Side-chain choices in a minibinder against NuoE

The target is NuoE, a subunit of bacterial NADH-quinone oxidoreductase: MCQNCNLDENQKKLQEVFDKYKDTQGALIPVLHEAQEIYGYLPLSVQEAVADALEIPLSEVYGVVTFYTHFSLYPKGKYKIQICLGTACYVKGANNILEELKKQLGIDVGQSTKDGKFSLDACRCVGACGIAPVMMINDDVYGSLAVSDVADILKKY

The starting design is a 76-residue minibinder: SFYRRYVREGFREMYEYLKKGEYEEAYEIAREVYEVVKKAGSNYRIYLHHLYYVAYMIKKGKVDVKDFERILEVLR

Modelled complex:
């Protein structure tokens, strides 16, 4: 059985990321970001590959992955929903938006749908309070939300 | 120490620009702080990780206030 003939697309993409940043100062952050885009999250095996490629201790990689909210140790949905629960959003009814999201998706905060399509997180946003209530789906921003908007927005994905 | 205070003041200044939506100005402060800290040597690698992270997220338009607040707390 020839295991060396099996070219995994994710492993190929990850090697391309290593090659792209090999001579870059501060490569760890962009490498971890692109690795997470490839795999959806940063399991220990991916962190080991990053540590080996960048020649830094695994403990340093793990510290970075666990310090910043952008990086995830656990699988995320294809579309990451982040509902803002900052003070301004909360006052304007962000909790009602969150409850409708839970209802439509059948999940709680911190969970993903069983088909892997959506994950649901709550966060605080900087600079977005003027359009509260606000949520993001990956890079798409939806402001001035009403509960009735939620189903229509989710249909776009 | 000088570097810790310098970095903390830099992050506070970045935060003020970010509150005004002035991302390019915040990014330029991150670059300035980075150049100073880079010369300080390996003992300051954690500061470099914070600077790399915020500079990268500023360019992505994805700055999360929780990360920023955690960084400022660690630098206190």
């Amino acid at each position: 059985m020839c295991q060396n003939c099996n070219l995994d697309e994710n492993q190929k993409k990850l090697q391309e990321v290593f090659d792209k940043y090999k001579d870059t100062q501060g490569a760890l952050i962009p490498v971890l970001h692109e690795a997470q885009e490839i795999y959806g999250y940063l399991p220990l095996s991916v962190q080991e590959a990053v540590a080996d490629a960048l020649e830094i201790p695994l403990s340093e990689v793990y510290g970075v992955v666990t310090f910043y909210t952008h990086f995830s140790l656990y699988p995320k949905g294809k579309y990451k929903i982040q509902i803002c629960l900052g003070t301004a959003c909360y006052v304007k009814g962000a909790n009602n938006i969150l409850e409708e999201l839970k209802k439509q998706l059948g999940i709680d905060v911190g969970q993903s749908t069983k088909d892997g399509k959506f994950s649901l997180d709550a966060c605080r946003c900087v600079g977005a309070c003027g359009i509260a209530p606000v949520m993001m789906i990956n890079d798409d921003v939806y402001g001035s939300l009403a509960v009735s908007d939620v189903a229509d927005i989710l249909k776009k994905y | 120490s000088f570097y810790r205070r310098y970095v903390r003041e830099g992050f506070r200044e970045m935060y003020e620009y970010l509150k005004k939506g002035e991302y390019e100005e915040a990014y330029e402060i991150a670059r300035e702080v980075y150049e100073v800290v880079k010369k300080a040597g390996s003992n300051y690698r954690i500061y470099l990780h914070h600077l790399y992270y915020v500079a990268y997220m500023i360019k992505k338009g994805k700055v999360d206030v929780k990360d920023f607040e955690r960084i400022l707390e660690v630098l206190r």

The site on the target combines a helical patch around Ile29, Pro30 and His33, a helix bearing Glu60, Val64 and Phe67, and the loop from Tyr68 to Phe71. The binder meets it mainly with helices 3 and 4. All structures and binding outcomes here come from prediction, not measurement. Each mutant is compared with the template, the best design so far.

Changing binder Asp67 to Ala is predicted to hurt binding. In helix 4, the aspartate rests against target Tyr68 and Thr69 and hydrogen-bonds to the backbone and side chain of Thr69. Alanine cannot make these bonds, and the mutant has no reliable docking.

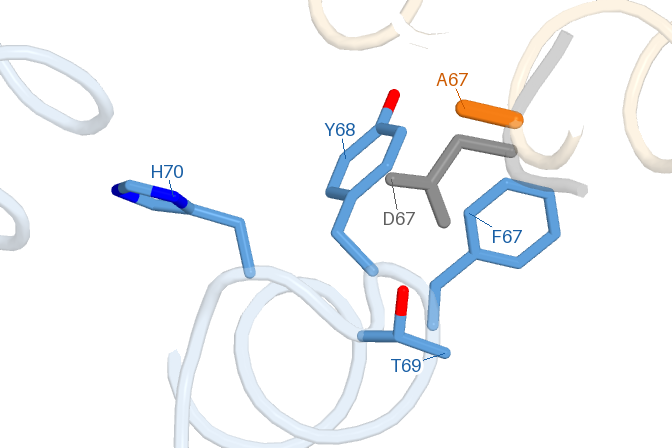
Binder Asp67 to Ala beside target Tyr68 and Thr69, with the old side chain gray, the new one orange and target residues blue. Dashes in these pictures mark polar contacts in a single prediction; some don't hold up in repeat predictions, and the text doesn't count them.

Carrying His50 to Phe and Tyr52 to Ala, the binder is expected to bind worse than the template. Both sit in helix 3, where the histidine hydrogen-bonds to target Tyr68 and the tyrosine covers target Gln25 and Gly26. The mutant's placement is uncertain, and either lost polarity or lost bulk could be responsible.

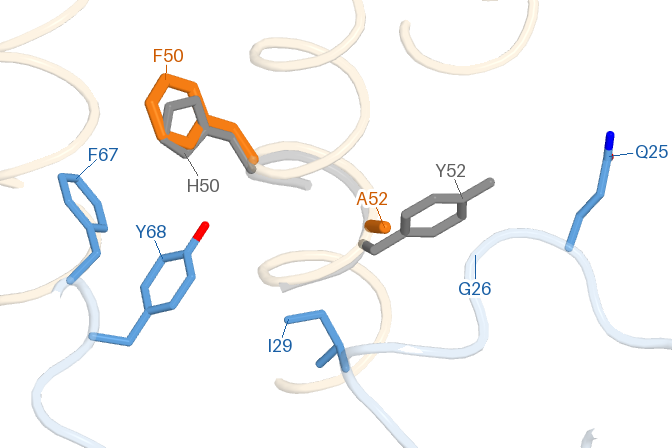
Binder His50 to Phe and Tyr52 to Ala, with target Gln25, Gly26, Phe67 and Tyr68.

Binder Val63 to Leu with Arg70 to Ile gives a far looser predicted binder. The loop valine has no lasting target contact, but the arginine, in helix 4, lies against target Phe67 and hydrogen-bonds to its backbone. Isoleucine has no side-chain donor, which may be why no dependable complex emerges.

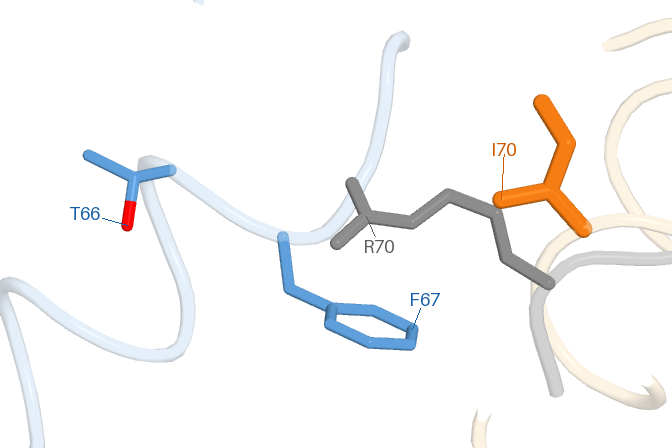
Binder Arg70 to Ile, overlaid on the template's pose near target Thr66 and Phe67.

Our model suggests that binder Val74 to Met hinders recognition of the target. The valine, near the end of helix 4, touches target Phe67. Methionine often suits an aromatic neighbor, yet the docking becomes uncertain, for reasons the contacts do not reveal.

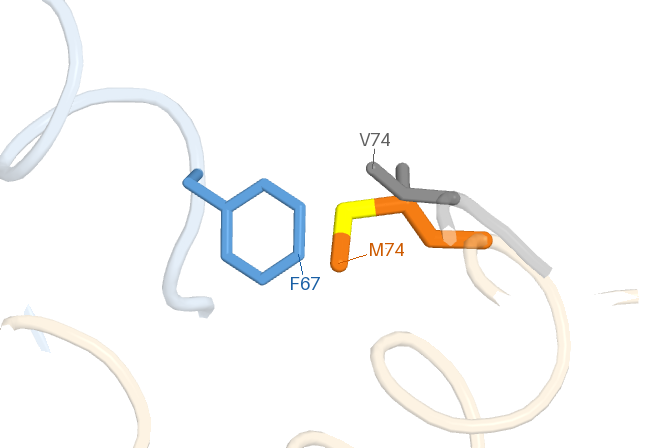
Binder Val74 to Met beside target Phe67.

Changing binder Val74 to Glu is predicted to help binding greatly. Glutamate still touches target Phe67, and may suit an interface edge where its charge can stay in water. Binder Tyr53 and Arg70 gain hydrogen bonds to the backbones of target His70 and Thr66, respectively. Binder Asp64 loses its bond to target Thr69, and binder Ile71 leaves target Tyr68. This mutant becomes the template.

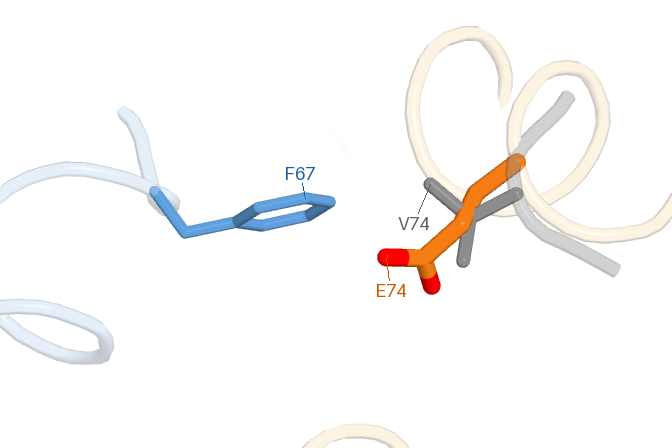
Binder Val74 to Glu beside target Phe67.

With Ile46 to Lys and Lys62 to Glu, the binder is expected to bind better. Position 46, in helix 3, makes no stable target contact either way. The loop residue Glu62, unlike the lysine, hydrogen-bonds to target His33, although it approaches the like charge of target Glu37. Binder Met57 also reaches His33, while binder Arg45 loses some packing against target Glu60. The new bond is a plausible cause, but the edits are not separated. Both enter the template.

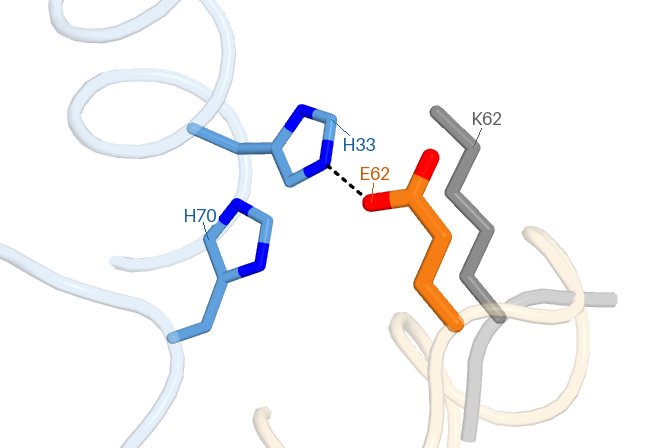
Binder Lys62 to Glu near target His33 and His70.

Binder Asp67 to Phe yields a much looser predicted binder. A bulky ring replaces the carboxylate that bonds to target Thr69, and the model cannot settle on a complex. Hydrophobic surface appears to be no substitute for those bonds.

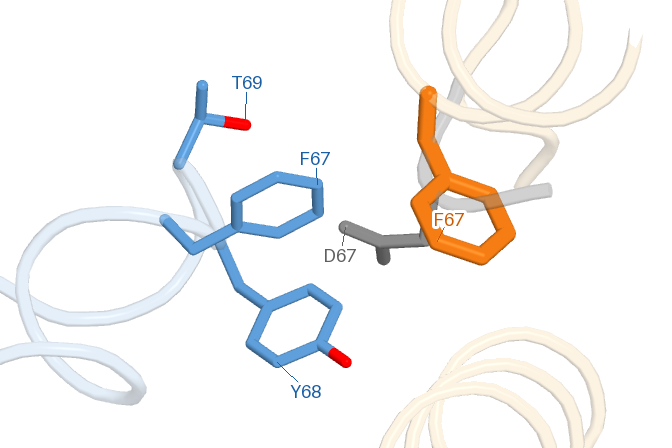
Binder Asp67 to Phe among target Phe67, Tyr68 and Thr69.

The model suggests that binder Ala40 to Gly with Val63 to Leu hinders recognition. Neither position holds a target contact before or after, so the interface offers no explanation. Glycine may destabilize helix 2, though the leucine could also contribute.

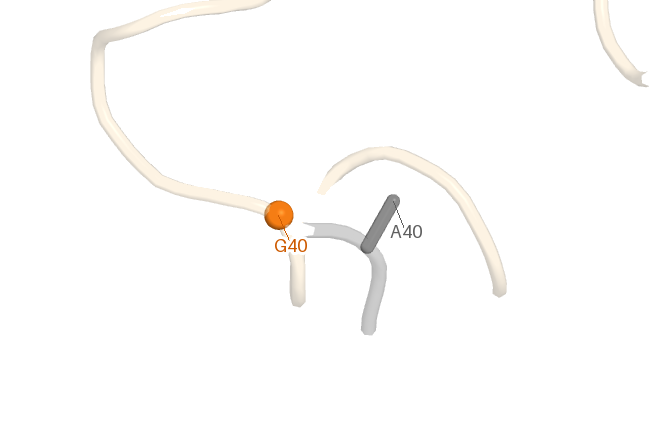
Binder Ala40 to Gly, with no target residue close enough to draw.

Changing binder His49 to Phe and Tyr56 to Phe, both in helix 3, is predicted to hurt binding. The histidine hydrogen-bonds to target Glu60 and contacts target Val64. Phe49 still touches Glu60, but gives up the bond and trades Val64 for target Leu28. Phe56 keeps the tyrosine's contacts with target Ile29, Pro30 and His33, so suspicion falls on position 49.

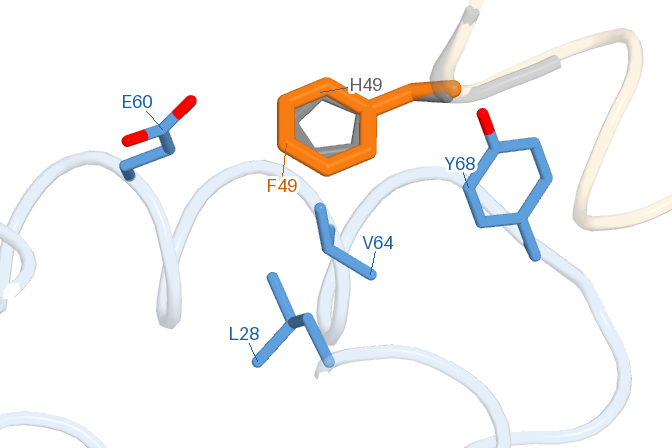
Binder His49 to Phe near target Leu28, Glu60 and Val64.

Carrying Arg70 to Gln and Glu74 to Ile, the binder is expected to bind worse. Glutamine keeps the packing and backbone bond at target Phe67, but loses the bond to target Thr66. Isoleucine lies more fully against Phe67 than the glutamate, which only grazes it in this template. That added contact is not enough to favor the pair.

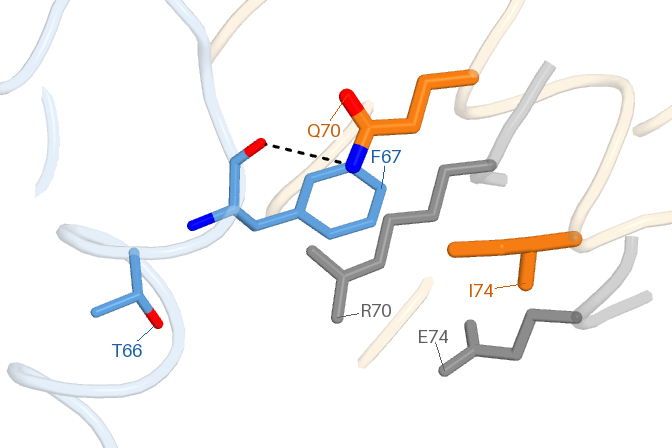
Binder Arg70 to Gln and Glu74 to Ile, with target Thr66 and Phe67.

Binder Arg70 to Val with Glu74 to Leu makes a far looser predicted binder, with no trustworthy placement. Unlike glutamine, valine cannot donate a side-chain hydrogen bond to the backbone of target Phe67. That may explain the steeper fall, although position 74 differs too.

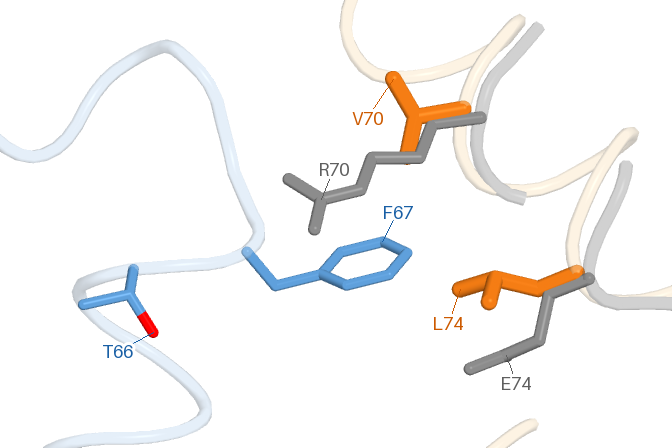
Binder Arg70 to Val and Glu74 to Leu, overlaid on the template's pose near target Thr66 and Phe67.

Our model suggests that binder Arg45 to Leu with Lys66 to Pro severely hinders recognition. The salt bridge from helix 3 to target Glu60 disappears, as does the lysine's light touch on target Thr69, and proline may distort helix 4. Binder Tyr56 gains a hydrogen bond to target His33 and binder Ile71 regains target Tyr68, but these do not compensate.

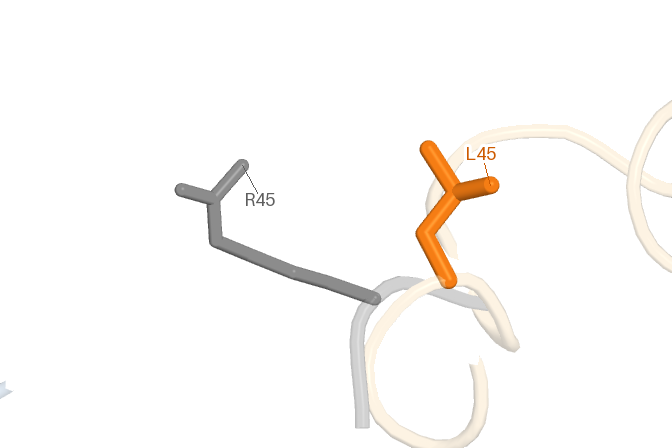
Binder Arg45 to Leu, with the old binder overlaid on the new pose and no target residue close enough to draw.

Changing binder Ala30 to Val and Phe68 to Ile is predicted to help binding. These positions, in helices 2 and 4, have no persistent target contact in either form. The gain may come from packing within the binder, which the interface contacts cannot confirm. Both edits join the template.

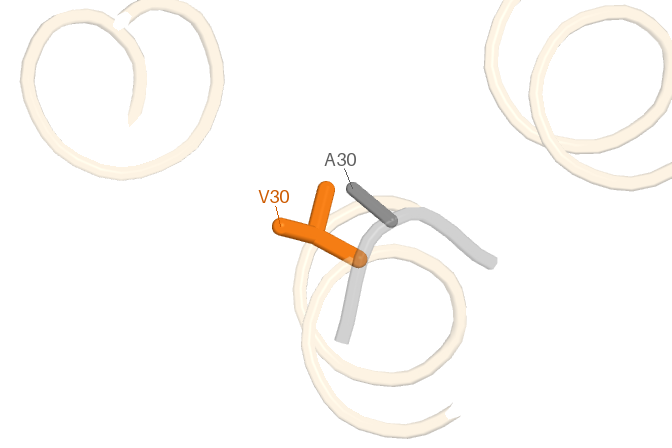
Binder Ala30 to Val, with no target residue close enough to draw.

Carrying Asp67 to Glu, the binder is expected to bind far worse. Glutamate preserves the charge and the hydrogen bonds to target Thr69, but no longer packs against that residue. Binder Arg70 shifts its packing from target Phe67 to Thr69, and binder His49 gains a backbone hydrogen bond with target Tyr68. One extra methylene seems to upset the local fit, so length probably matters here as well as chemistry.

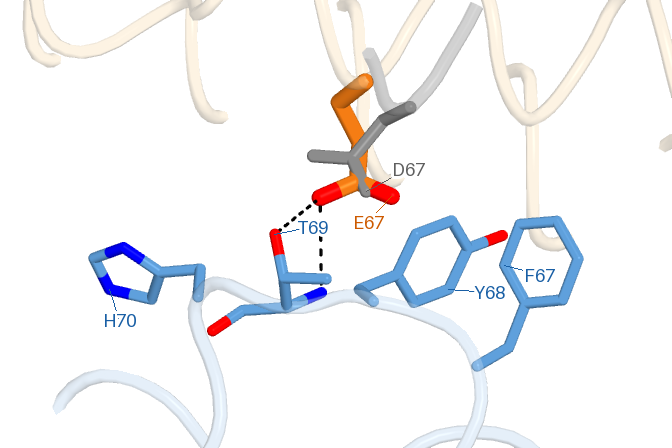
Binder Asp67 to Glu beside target Phe67, Tyr68, Thr69 and His70.

Binder Tyr56 to Phe, on its own, gives a predicted binder about as tight as the template, which is retained. The ring still covers target Ile29, Pro30 and His33, so the hydroxyl appears dispensable. This supports His49 to Phe as the costly edit in the earlier pair, although the template has since changed.

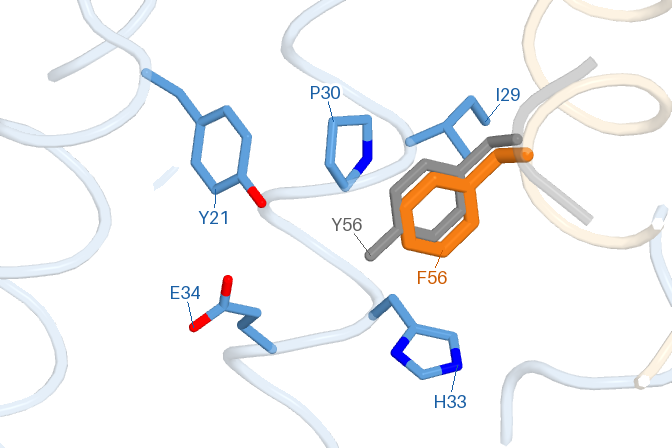
Binder Tyr56 to Phe against target Ile29, Pro30 and His33.

The model suggests that binder Arg45 to Thr with Asp64 to Leu strongly hinders recognition. Threonine only brushes target Glu60 and cannot form the salt bridge. In the loop, where aspartate grazed target Thr69, leucine contacts Thr69, Ala122 and Arg124. The binder shifts, moving its Tyr52 off target Gln25 and onto Ile29 and Pro30. The new contacts may come at the expense of the original fit.

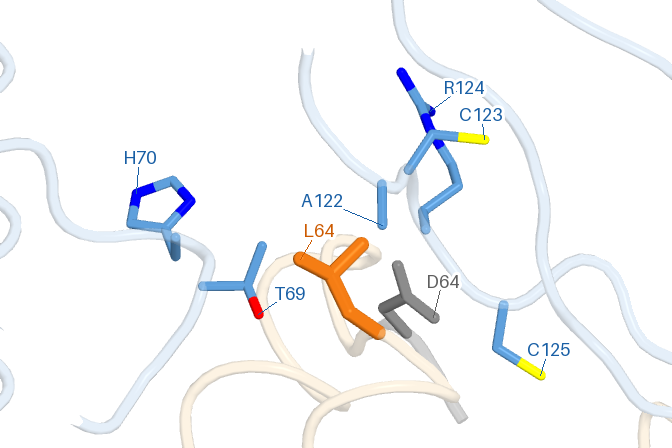
Binder Asp64 to Leu near target Thr69, Ala122 and Arg124, with the old binder overlaid on the new pose.

Changing binder Asp67 to Ala and Glu74 to Phe is predicted to hurt binding greatly, leaving the docking unresolved. Alanine again removes the bonds to target Thr69, so the effect of an aromatic ring beside target Phe67 cannot be judged separately.

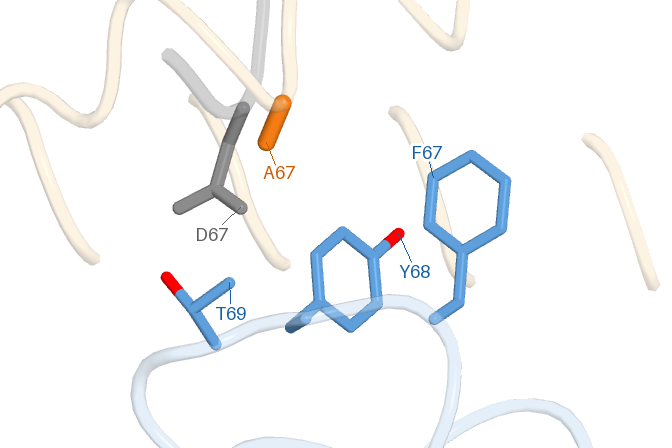
Binder Asp67 to Ala near target Phe67, Tyr68 and Thr69.

With Arg45 to Tyr and Asp67 to Pro, the binder is expected to bind far worse, and no credible complex is found. The edits remove the side chains that hold target Glu60 and Thr69, and proline may also strain helix 4.

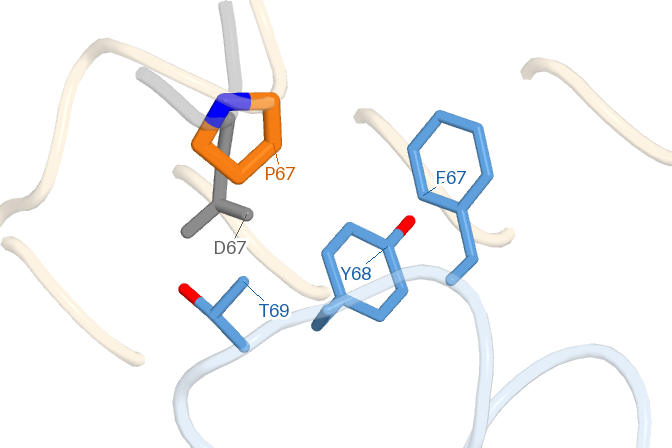
Binder Asp67 to Pro near target Phe67, Tyr68 and Thr69.

Binder His49 to Tyr with Ile71 to Lys produces a much looser predicted binder whose position is in doubt. Tyrosine may be too large for the histidine's place by target Glu60 and Val64, while lysine puts a charge where isoleucine packed against target Phe67. Either could be the cause.

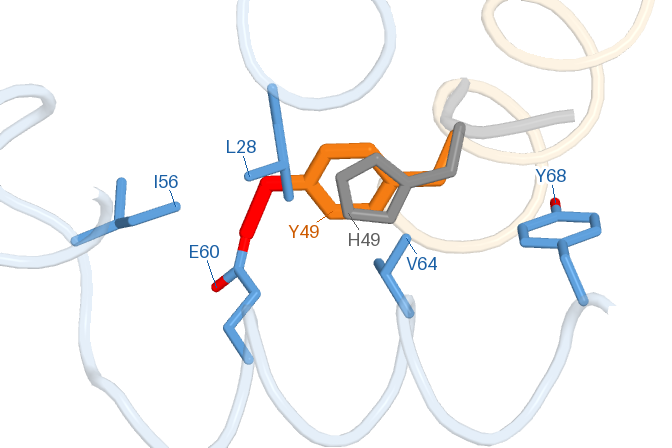
Binder His49 to Tyr near target Leu28, Glu60, Val64 and Tyr68.

The best design overall carries Ala30 to Val, Ile46 to Lys, Lys62 to Glu, Phe68 to Ile and Val74 to Glu. Its interface is confidently modelled, and it is predicted to bind far better than the start: SFYRRYVREGFREMYEYLKKGEYEEAYEIVREVYEVVKKAGSNYRKYLHHLYYVAYMIKKGEVDVKDIERILEELR

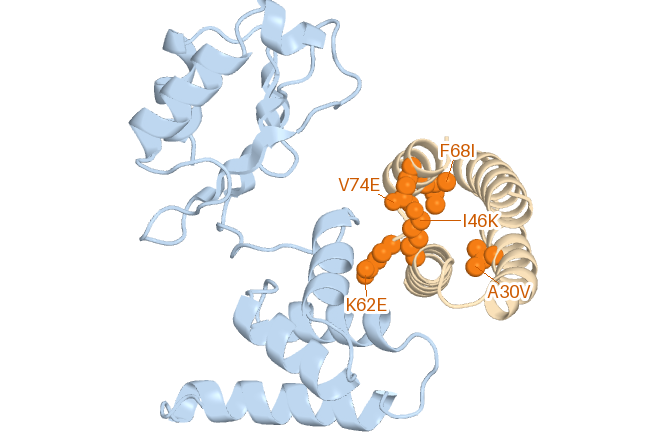
The final complex, with the target pale blue, the binder pale orange and the changed side chains as orange spheres.

Against this target, the predictions favor a largely aromatic face on helix 3, flanked by well-fitted polar groups. Binder Tyr53 lies against target Ile29, Tyr68, His70 and Phe71, and binder Met57 against target His33 and His70, though neither was varied. Binder position 56 accepts Tyr or Phe. The clearest preference is for a short carboxylate, binder Asp67, at target Thr69, where Ala, Phe and even Glu each lower predicted binding.

Paired edits give less direct support for binder Arg45 and His49 at target Glu60, binder His50 at target Tyr68, binder Tyr52 at target Gln25 and Gly26, and binder Glu62 at target His33. Around target Phe67, the predictions favor binder Arg70 to bond with the backbone, Ile71 to pack on the ring, and Glu74 at the edge. They disfavor trading these polar side chains for hydrophobic ones and, more tentatively, placing proline or glycine in the helices.